Biochemist: The target is a DUF3108 domain-containing protein from Runella: MKKILLSLGLAWVVLLSVEARPKENWSKGEIKLTTGERMKGELLYAPEVEVVSIKLDDGRHRAYGSRQLESFSFWDNKKQQTRHFVKSHLPHSGREVLFENIADGALKIQRFLKPYSRKRLLTFTSTTIDEAPETAHEHGRYQYYVQDGEQLMTIEHFLRRRFSTSTKRWQKELEEYRYYNNLDNGIASWLKVLLYYNVLEADHNPKEYEGRPSVGASFILMGNLN

The starting minibinder is: RRRRRREEEEENFENFLVELFENLMDKFEDAIDAFDDDDDDDDDDDDDDDDLEAIIALALFMAPQLMKFIEQFLDDLEKEEEREERQ

Structure prediction before any mutation:
């Protein structure tokens, strides 16, 4: 029953939605499959459904979902940065999700797009997450995770239970950073603080973090959390 | 050679559509299963109409994502045909 209704609904909606659709640009990137196979090409990513298509050098197109992907990355021309995704497990449920790597330094910061709840779907929206400007509301559409050492936890848990201890070396600098930048208690503001902490640790101990903190620094320099 | 290239393009398109559709169906099923897990604590058991509306809304939500991939594939195919005609 559900599959038959789905097929009819998708066919009908596809016919209705053929009009006036902006074309997406392919983005250079690569995929690693759970089989270990690696491939390079031009990627098109739909985060809402966790599907990636790739145009290979020979012109063939392939489509992969989260079950088949181990990781992928592509150049996002709108954000002017390479975005990195890796399949991992949620700490509370063990469910596999495609995390986006936001920062890799003293703290590893990841996020994934929250699935729409039944209530949000009933209000229906045509806006895709990749085309929306970054705002405080956009950050509410993501669940952020912080990895401090081997332990992955939600950003809310990290801020409540681990932040003071983990960042004690730079407590004064972080408090000054928050004050002079008028950072509130919102997730976007706390992400800026954590990214700055990664910069401070990388500058203090550059040999240990060589080649890792550029995603965090890029995030700060571009001001994309605004 | 033209016939063989056309047969390869048709096979590539068909394989792409199968892969795309299978992955979207898997995601759709996972999303519908999550509806059952999102039951709140004061639902009074009259949600059959809400379930159907949510399924339709999910289908409407997913349709643009499906079209995004299909349109890009067709655009790439048109560009390849134009390039071949110029050569």
């Amino acid at each position: 029953m559900k599959k038959i209704l789905l097929s009819l609904g998708l066919a009908w909606v596809v016919l209705l939605s053929v009009e006036a659709r902006p074309k997406e640009n392919w983005s250079k990137g690569e995929i690693k499959l759970t089989t270990g196979e690696r491939m390079k090409g031009e990627l098109l990513y739909a985060p809402e459904v966790e599907v990636v298509s790739i145009k290979l050098d020979d012109g063939r197109h392939r489509a992969y979902g989260s079950r088949q992907l181990e990781s992928f990355s592509f150049w996002d021309n709108k954000k002017q940065q390479t975005r990195h995704f890796v399949k991992s497990h949620l700490p509370h449920s063990g469910r596999e999700v495609l995390f986006e790597n936001i920062a890799d330094g003293a703290l590893k910061i990841q996020r994934f797009l929250k699935p729409y709840s039944r209530k949000r779907l009933l209000t229906f929206t045509s806006t895709t997450i990749d085309e929306a400007p970054e705002t405080a509301h956009e950050h509410g559409r993501y669940q952020y995770y912080v990895q401090d050492g081997e332990q992955l936890m939600t950003i809310e848990h990290f801020l409540r239970r681990r932040f003071s201890t983990s960042t004690k070396r730079w407590q004064k600098e972080l408090e000054e950073y928050r004050y002079y930048n008028n950072l509130d208690n919102g997730i976007a503001s706390w992400l800026k603080v954590l990214l700055y902490y990664n910069v401070l640790e990388a500058d203090h101990n550059p040999k240990e973090y060589e080649g890792r903190p550029s995603v965090g620094a890029s995030f700060i320099l571009m001001g994309n959390l605004n | 050679r033209r016939r063989r290239r056309r047969e390869e393009e048709e096979e590539n398109f068909e394989n792409f559509l199968v892969e795309l559709f299978e992955n979207l169906m898997d995601k759709f099923e996972d999303a519908i299963d999550a509806f059952d897990d999102d039951d709140d604590d004061d639902d009074d058991d009259d949600d059959d109409d809400d379930d159907l509306e949510a399924i339709i809304a999910l289908a409407l939500f997913m349709a643009p994502q499906l079209m995004k991939f299909i349109e890009q594939f067709l655009d790439d195919l048109e560009k390849e045909e134009e390039r071949e005609e110029r050569q």

Structural biologist: Every structure here is computed, and every effect comes from comparing predictions rather than from measurement.

Biochemist: What happens to the binder with p.Leu58Trp, p.Phe61Tyr and p.Phe73Tyr?

Structural biologist: It ranks far lower than the start, our reference. In helix 2, Leu58 and Phe61 rest on target Leu121, Phe61 also meets target Glu48 and Tyr116, and Phe73 touches target His61. Bulkier rings may crowd these spots, but the variant cannot be placed reliably.

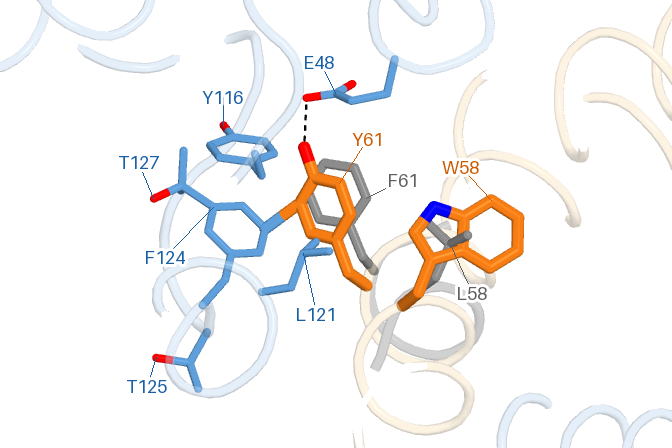
Edits p.Phe61Tyr and p.Leu58Trp, with old side chains gray, new ones orange, and target residues including Tyr116 and Leu121 blue. Only one of the repeated predictions is pictured each time, with dashes for its possible hydrogen bonds; only those that persist from model to model count as bonds in the text.

Biochemist: And p.Asp26Gln, p.Phe35Glu and p.Glu71Gln?

Structural biologist: They are expected to reduce affinity. The new pose is uncertain, but glutamine cannot keep Asp26's salt bridge to target Arg67, and it removes Glu71's charge beside target Arg21. Glutamate probably suits target Leu121 less than Phe35 does.

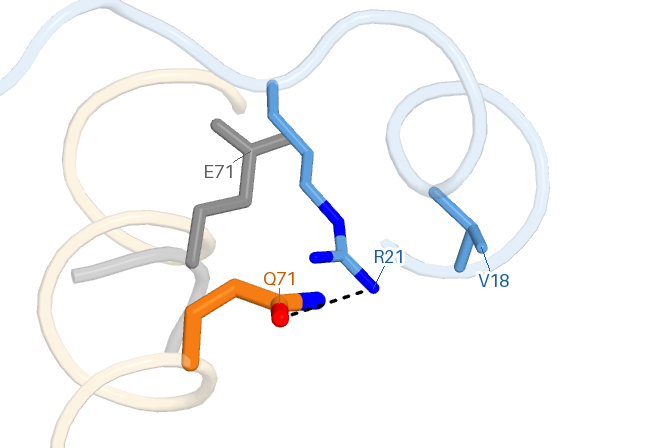
Edit p.Glu71Gln with target Val18 and Arg21.

Biochemist: What about p.Asp38Ser, p.Ala63Glu and p.Asp75Pro?

Structural biologist: That round comes out behind in the prediction, without a dependable pose. Loop residue Asp38 and helical Ala63 only graze the target, whereas Asp75 pairs with target Lys23. Proline removes that charge and may distort helix 2.

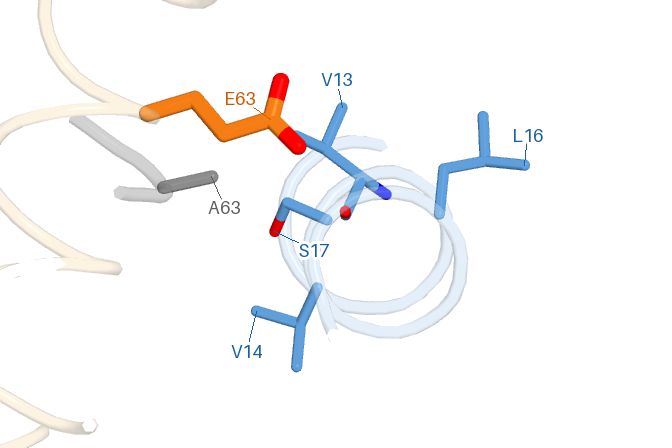
Edit p.Ala63Glu, overlaid on the reference pose, with target Val13 and Ser17.

Biochemist: How do p.Phe28Leu, p.Lys68Leu and p.Asp76Leu fare?

Structural biologist: They are computed to be highly unfavorable. Phe28 has no steady target partner, but Lys68 hydrogen-bonds to target Tyr45's backbone, and Asp76 bonds to target Trp26, His61 and Lys55. Leucine side chains cannot make these polar links, perhaps explaining why no clear pose emerges.

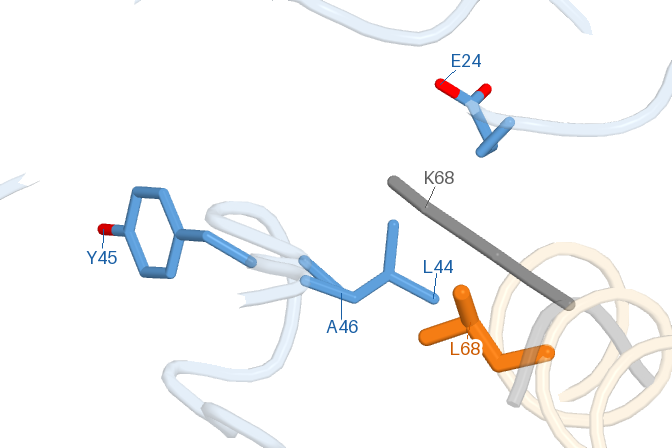
Edit p.Lys68Leu, overlaid on the reference pose, with target Glu24, Leu44 and Tyr45.

Biochemist: And p.Glu19Lys with p.Ala54Glu?

Structural biologist: The pair is predicted to destabilize the complex greatly. Glu19, in helix 1, forms a salt bridge with target Arg62, which lysine would likely repel. Ala54 lies against target Arg118 and Leu122, where glutamate may not fit. The new arrangement is unresolved.

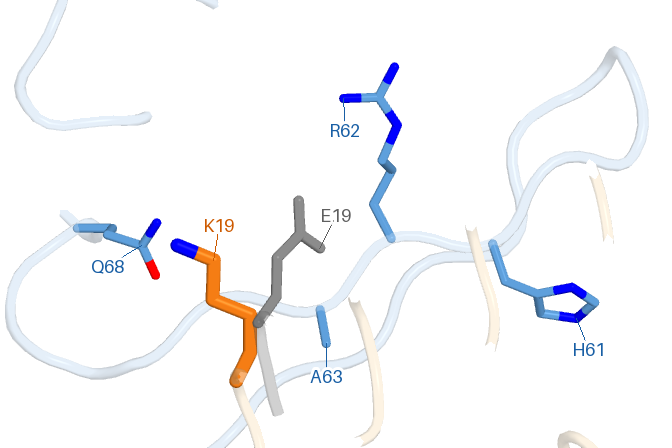
Edit p.Glu19Lys with target Arg62 and Ala63.

Biochemist: What do p.Ala54Gln and p.Asp76Phe do?

Structural biologist: They rank far lower, with no trustworthy placement. Again the binder's small Ala54 grows and Asp76 loses its charge beside target Lys55; either could be responsible.

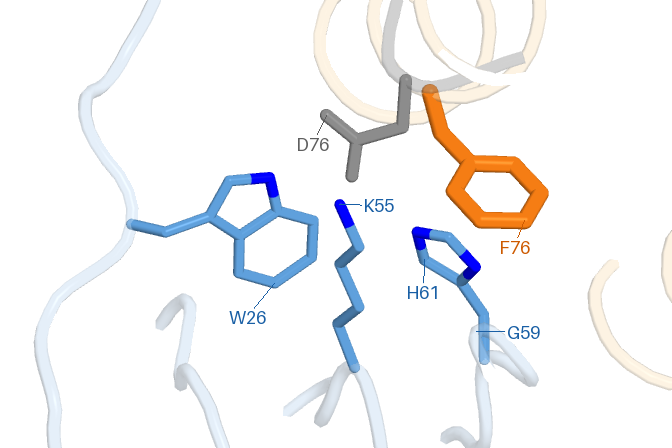
Edit p.Asp76Phe, overlaid on the reference pose, with target Trp26, Lys55 and His61.

Biochemist: How about p.Phe69Leu, p.Glu71Gln and p.Asp76Ser?

Structural biologist: These are expected to reduce affinity. Phe69 covers target Leu44, Ala46, Val51 and Ser53, a largely nonpolar strand surface that leucine may fill less well. The other edits remove acids near target Arg21 and Lys55. With the pose uncertain, the cause stays open.

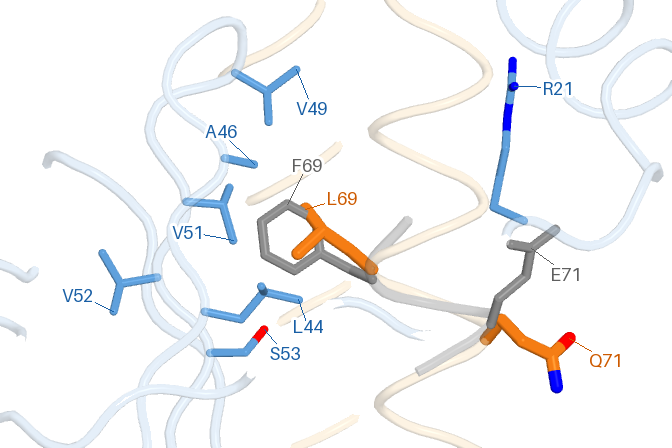
Edits p.Phe69Leu and p.Glu71Gln with target Arg21, Leu44 and Val51.

Biochemist: And p.Phe28Leu with p.Ala59Gly?

Structural biologist: They come out far behind in the prediction, so the start remains the reference. Neither original residue steadily touches the target and the variant has no reliable pose, so contacts don't explain this. The binder's own fold may suffer, since glycine tends to loosen helices.

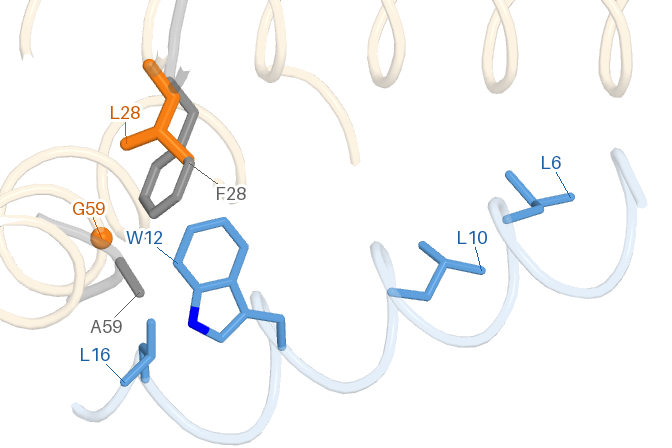
Edits p.Ala59Gly and p.Phe28Leu with target Leu6, Leu10, Trp12 and Leu16.

Biochemist: What comes of p.Phe35Leu and p.Met62Phe?

Structural biologist: This design ranks higher and becomes the reference. Leu35 keeps the contacts with target Arg118 and Leu121, and Phe62 still meets target Val49, so either may simply fit better. Elsewhere, binder Gln72 gains a hydrogen bond to target Glu24's backbone, while binder Asn12 leaves target Arg60.

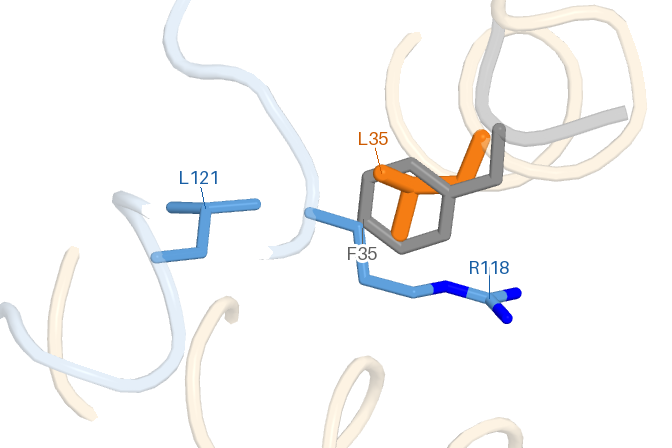
Edit p.Phe35Leu with target Arg118 and Leu121.

Biochemist: What about p.Asp38Glu and p.Asp76Trp?

Structural biologist: They are computed to be strongly unfavorable, leaving the pose in doubt. Asp38 only brushes target Ser117 and Arg118, so losing Asp76's salt bridge to target Lys55 seems the likelier cause.

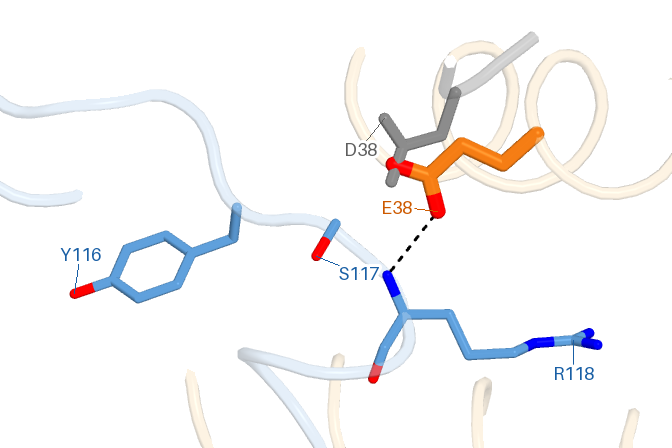
Edit p.Asp38Glu with target Tyr116, Ser117 and Arg118.

Biochemist: And p.Asn23Leu with p.Glu80Tyr?

Structural biologist: That variant ranks far lower. Asn23, in helix 1, hydrogen-bonds to target Gln68 and the backbone of target Ala63 and Gly65, where a branched, greasy side chain may fit badly. Glu80 hardly reaches target Lys55, but without a credible pose the tyrosine cannot be cleared.

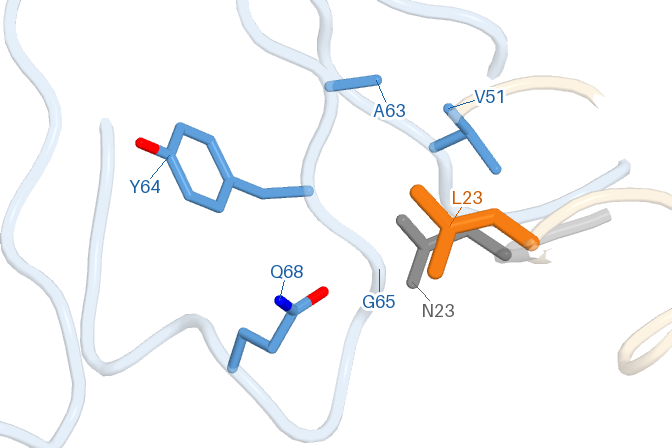
Edit p.Asn23Leu with target Ala63, Gly65 and Gln68.

Biochemist: How do p.Phe61Ile and p.Gln72Ala compare?

Structural biologist: They are expected to enhance affinity, and both carry forward. Ile61 keeps target Tyr116 and Phe124 but gives up Glu48 and Leu121. Ala72 retains only target Trp26, losing the hydrogen bond to target Glu24. Smaller side chains may let the helices resettle, since binder Lys27 now leans on target Glu50, and binder Glu53 on target Leu122.

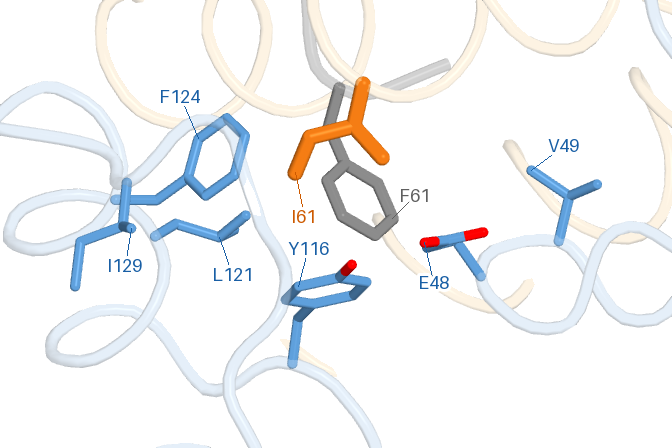
Edit p.Phe61Ile with target Tyr116, Leu121 and Phe124.

Biochemist: What happens with p.Asp38Glu, p.Asp51Leu and p.Leu60Gln?

Structural biologist: Together they are predicted to stabilize the complex, and they join the reference. Glu38 keeps the hydrogen bond to target Arg118's backbone and adds packing against that residue, as does binder Ala54. Leu51 trades a salt bridge for packing on the same arginine, whose long side chain offers nonpolar surface. Gln60 just skims target Phe124, where Leu60 has no steady contact. Glu38's presence here also points to Trp76 as the earlier problem.

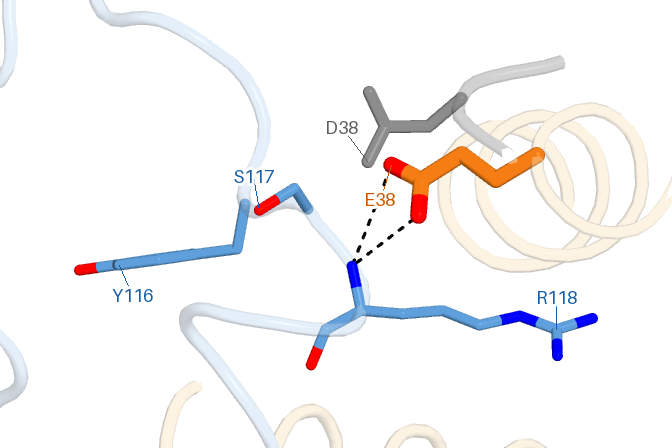
Edit p.Asp38Glu, with the old binder overlaid on the new pose, beside target Ser117 and Arg118.

Biochemist: And p.Asn23Ala with p.Leu35Met?

Structural biologist: The pair comes out ahead in the prediction and is kept. Ala23 gives up hydrogen bonds to target Gly65 and Gln68, so those look dispensable, and leucine's trouble there may be bulk. Met35 holds target Ser117, Arg118 and Leu121, as Leu35 does. Binder Ala34 gains target Pro115, and binder Asp36 forms a salt bridge with target Arg118 as Glu38 lets go. Neither edit can take sole credit.

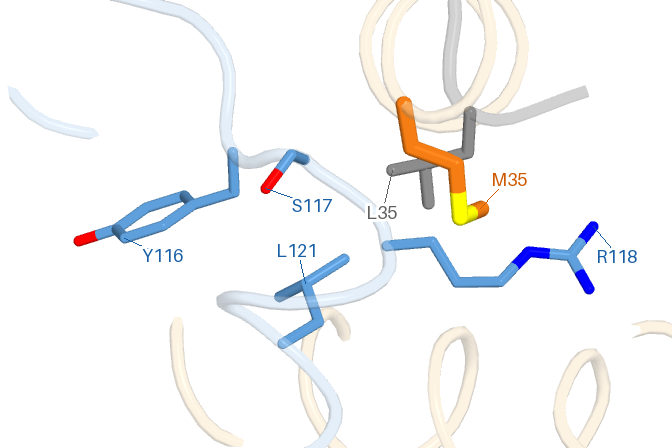
Edit p.Leu35Met with target Ser117, Arg118 and Leu121.

Biochemist: What do p.Asn12Asp and p.Phe16Tyr do?

Structural biologist: The ranking is essentially unchanged, so the reference stays. Both helix 1 positions keep their partners, with Asp12 adding hydrogen bonds to target His61 and Tyr16 to target Ser53. Binder Asp76 loses its packing against His61, which, along with the cost of burying polar groups, may cancel any gain.

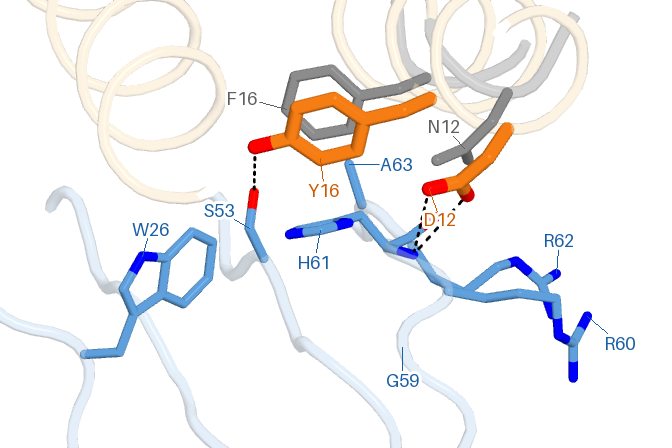
Edits p.Phe16Tyr and p.Asn12Asp with target Ser53, Arg60 and His61.

Biochemist: Which design is best overall?

Structural biologist: The one carrying p.Asn23Ala, p.Phe35Met, p.Asp38Glu, p.Asp51Leu, p.Leu60Gln, p.Phe61Ile, p.Met62Phe and p.Gln72Ala, which ranks far higher than the start: RRRRRREEEEENFENFLVELFEALMDKFEDAIDAMDDEDDDDDDDDDDDDLLEAIIALAQIFAPQLMKFIEAFLDDLEKEEEREERQ

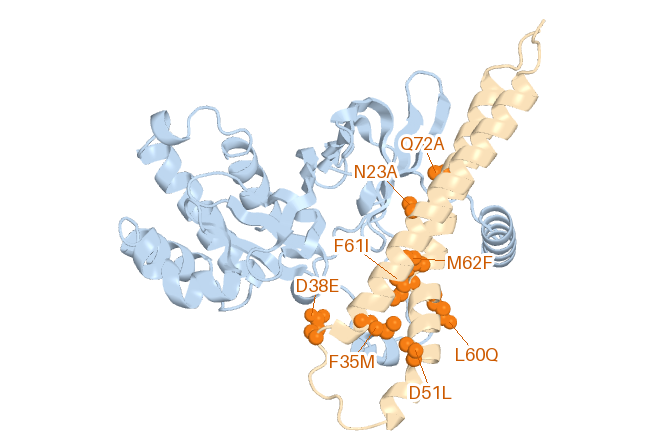
The final complex, with the target pale blue, the binder pale orange and changed side chains as orange spheres.

Biochemist: So what does this target want from a binder?

Structural biologist: The predictions favor nonpolar contacts flanked by acids. Binder Phe16, Leu20, Leu24, Phe62 and Phe69 cover the target's strands and neighboring Val49. Binder Met35, Leu51, Leu58, Ile61 and a small Ala54 meet the target stretch from Tyr116 to Phe124. Binder Glu19 pairs with target Arg62, Asp26 and Asp30 with target Arg67, and Asp76 with target Lys55.

They also favor designs with alanine at binder positions 23 and 72 and aliphatic side chains at 35 and 61. They disfavor those that replace Asp76, reverse Glu19's charge, enlarge Ala54, or put proline or glycine in helix 2. Because the edits come in groups, each single-position preference remains an inference.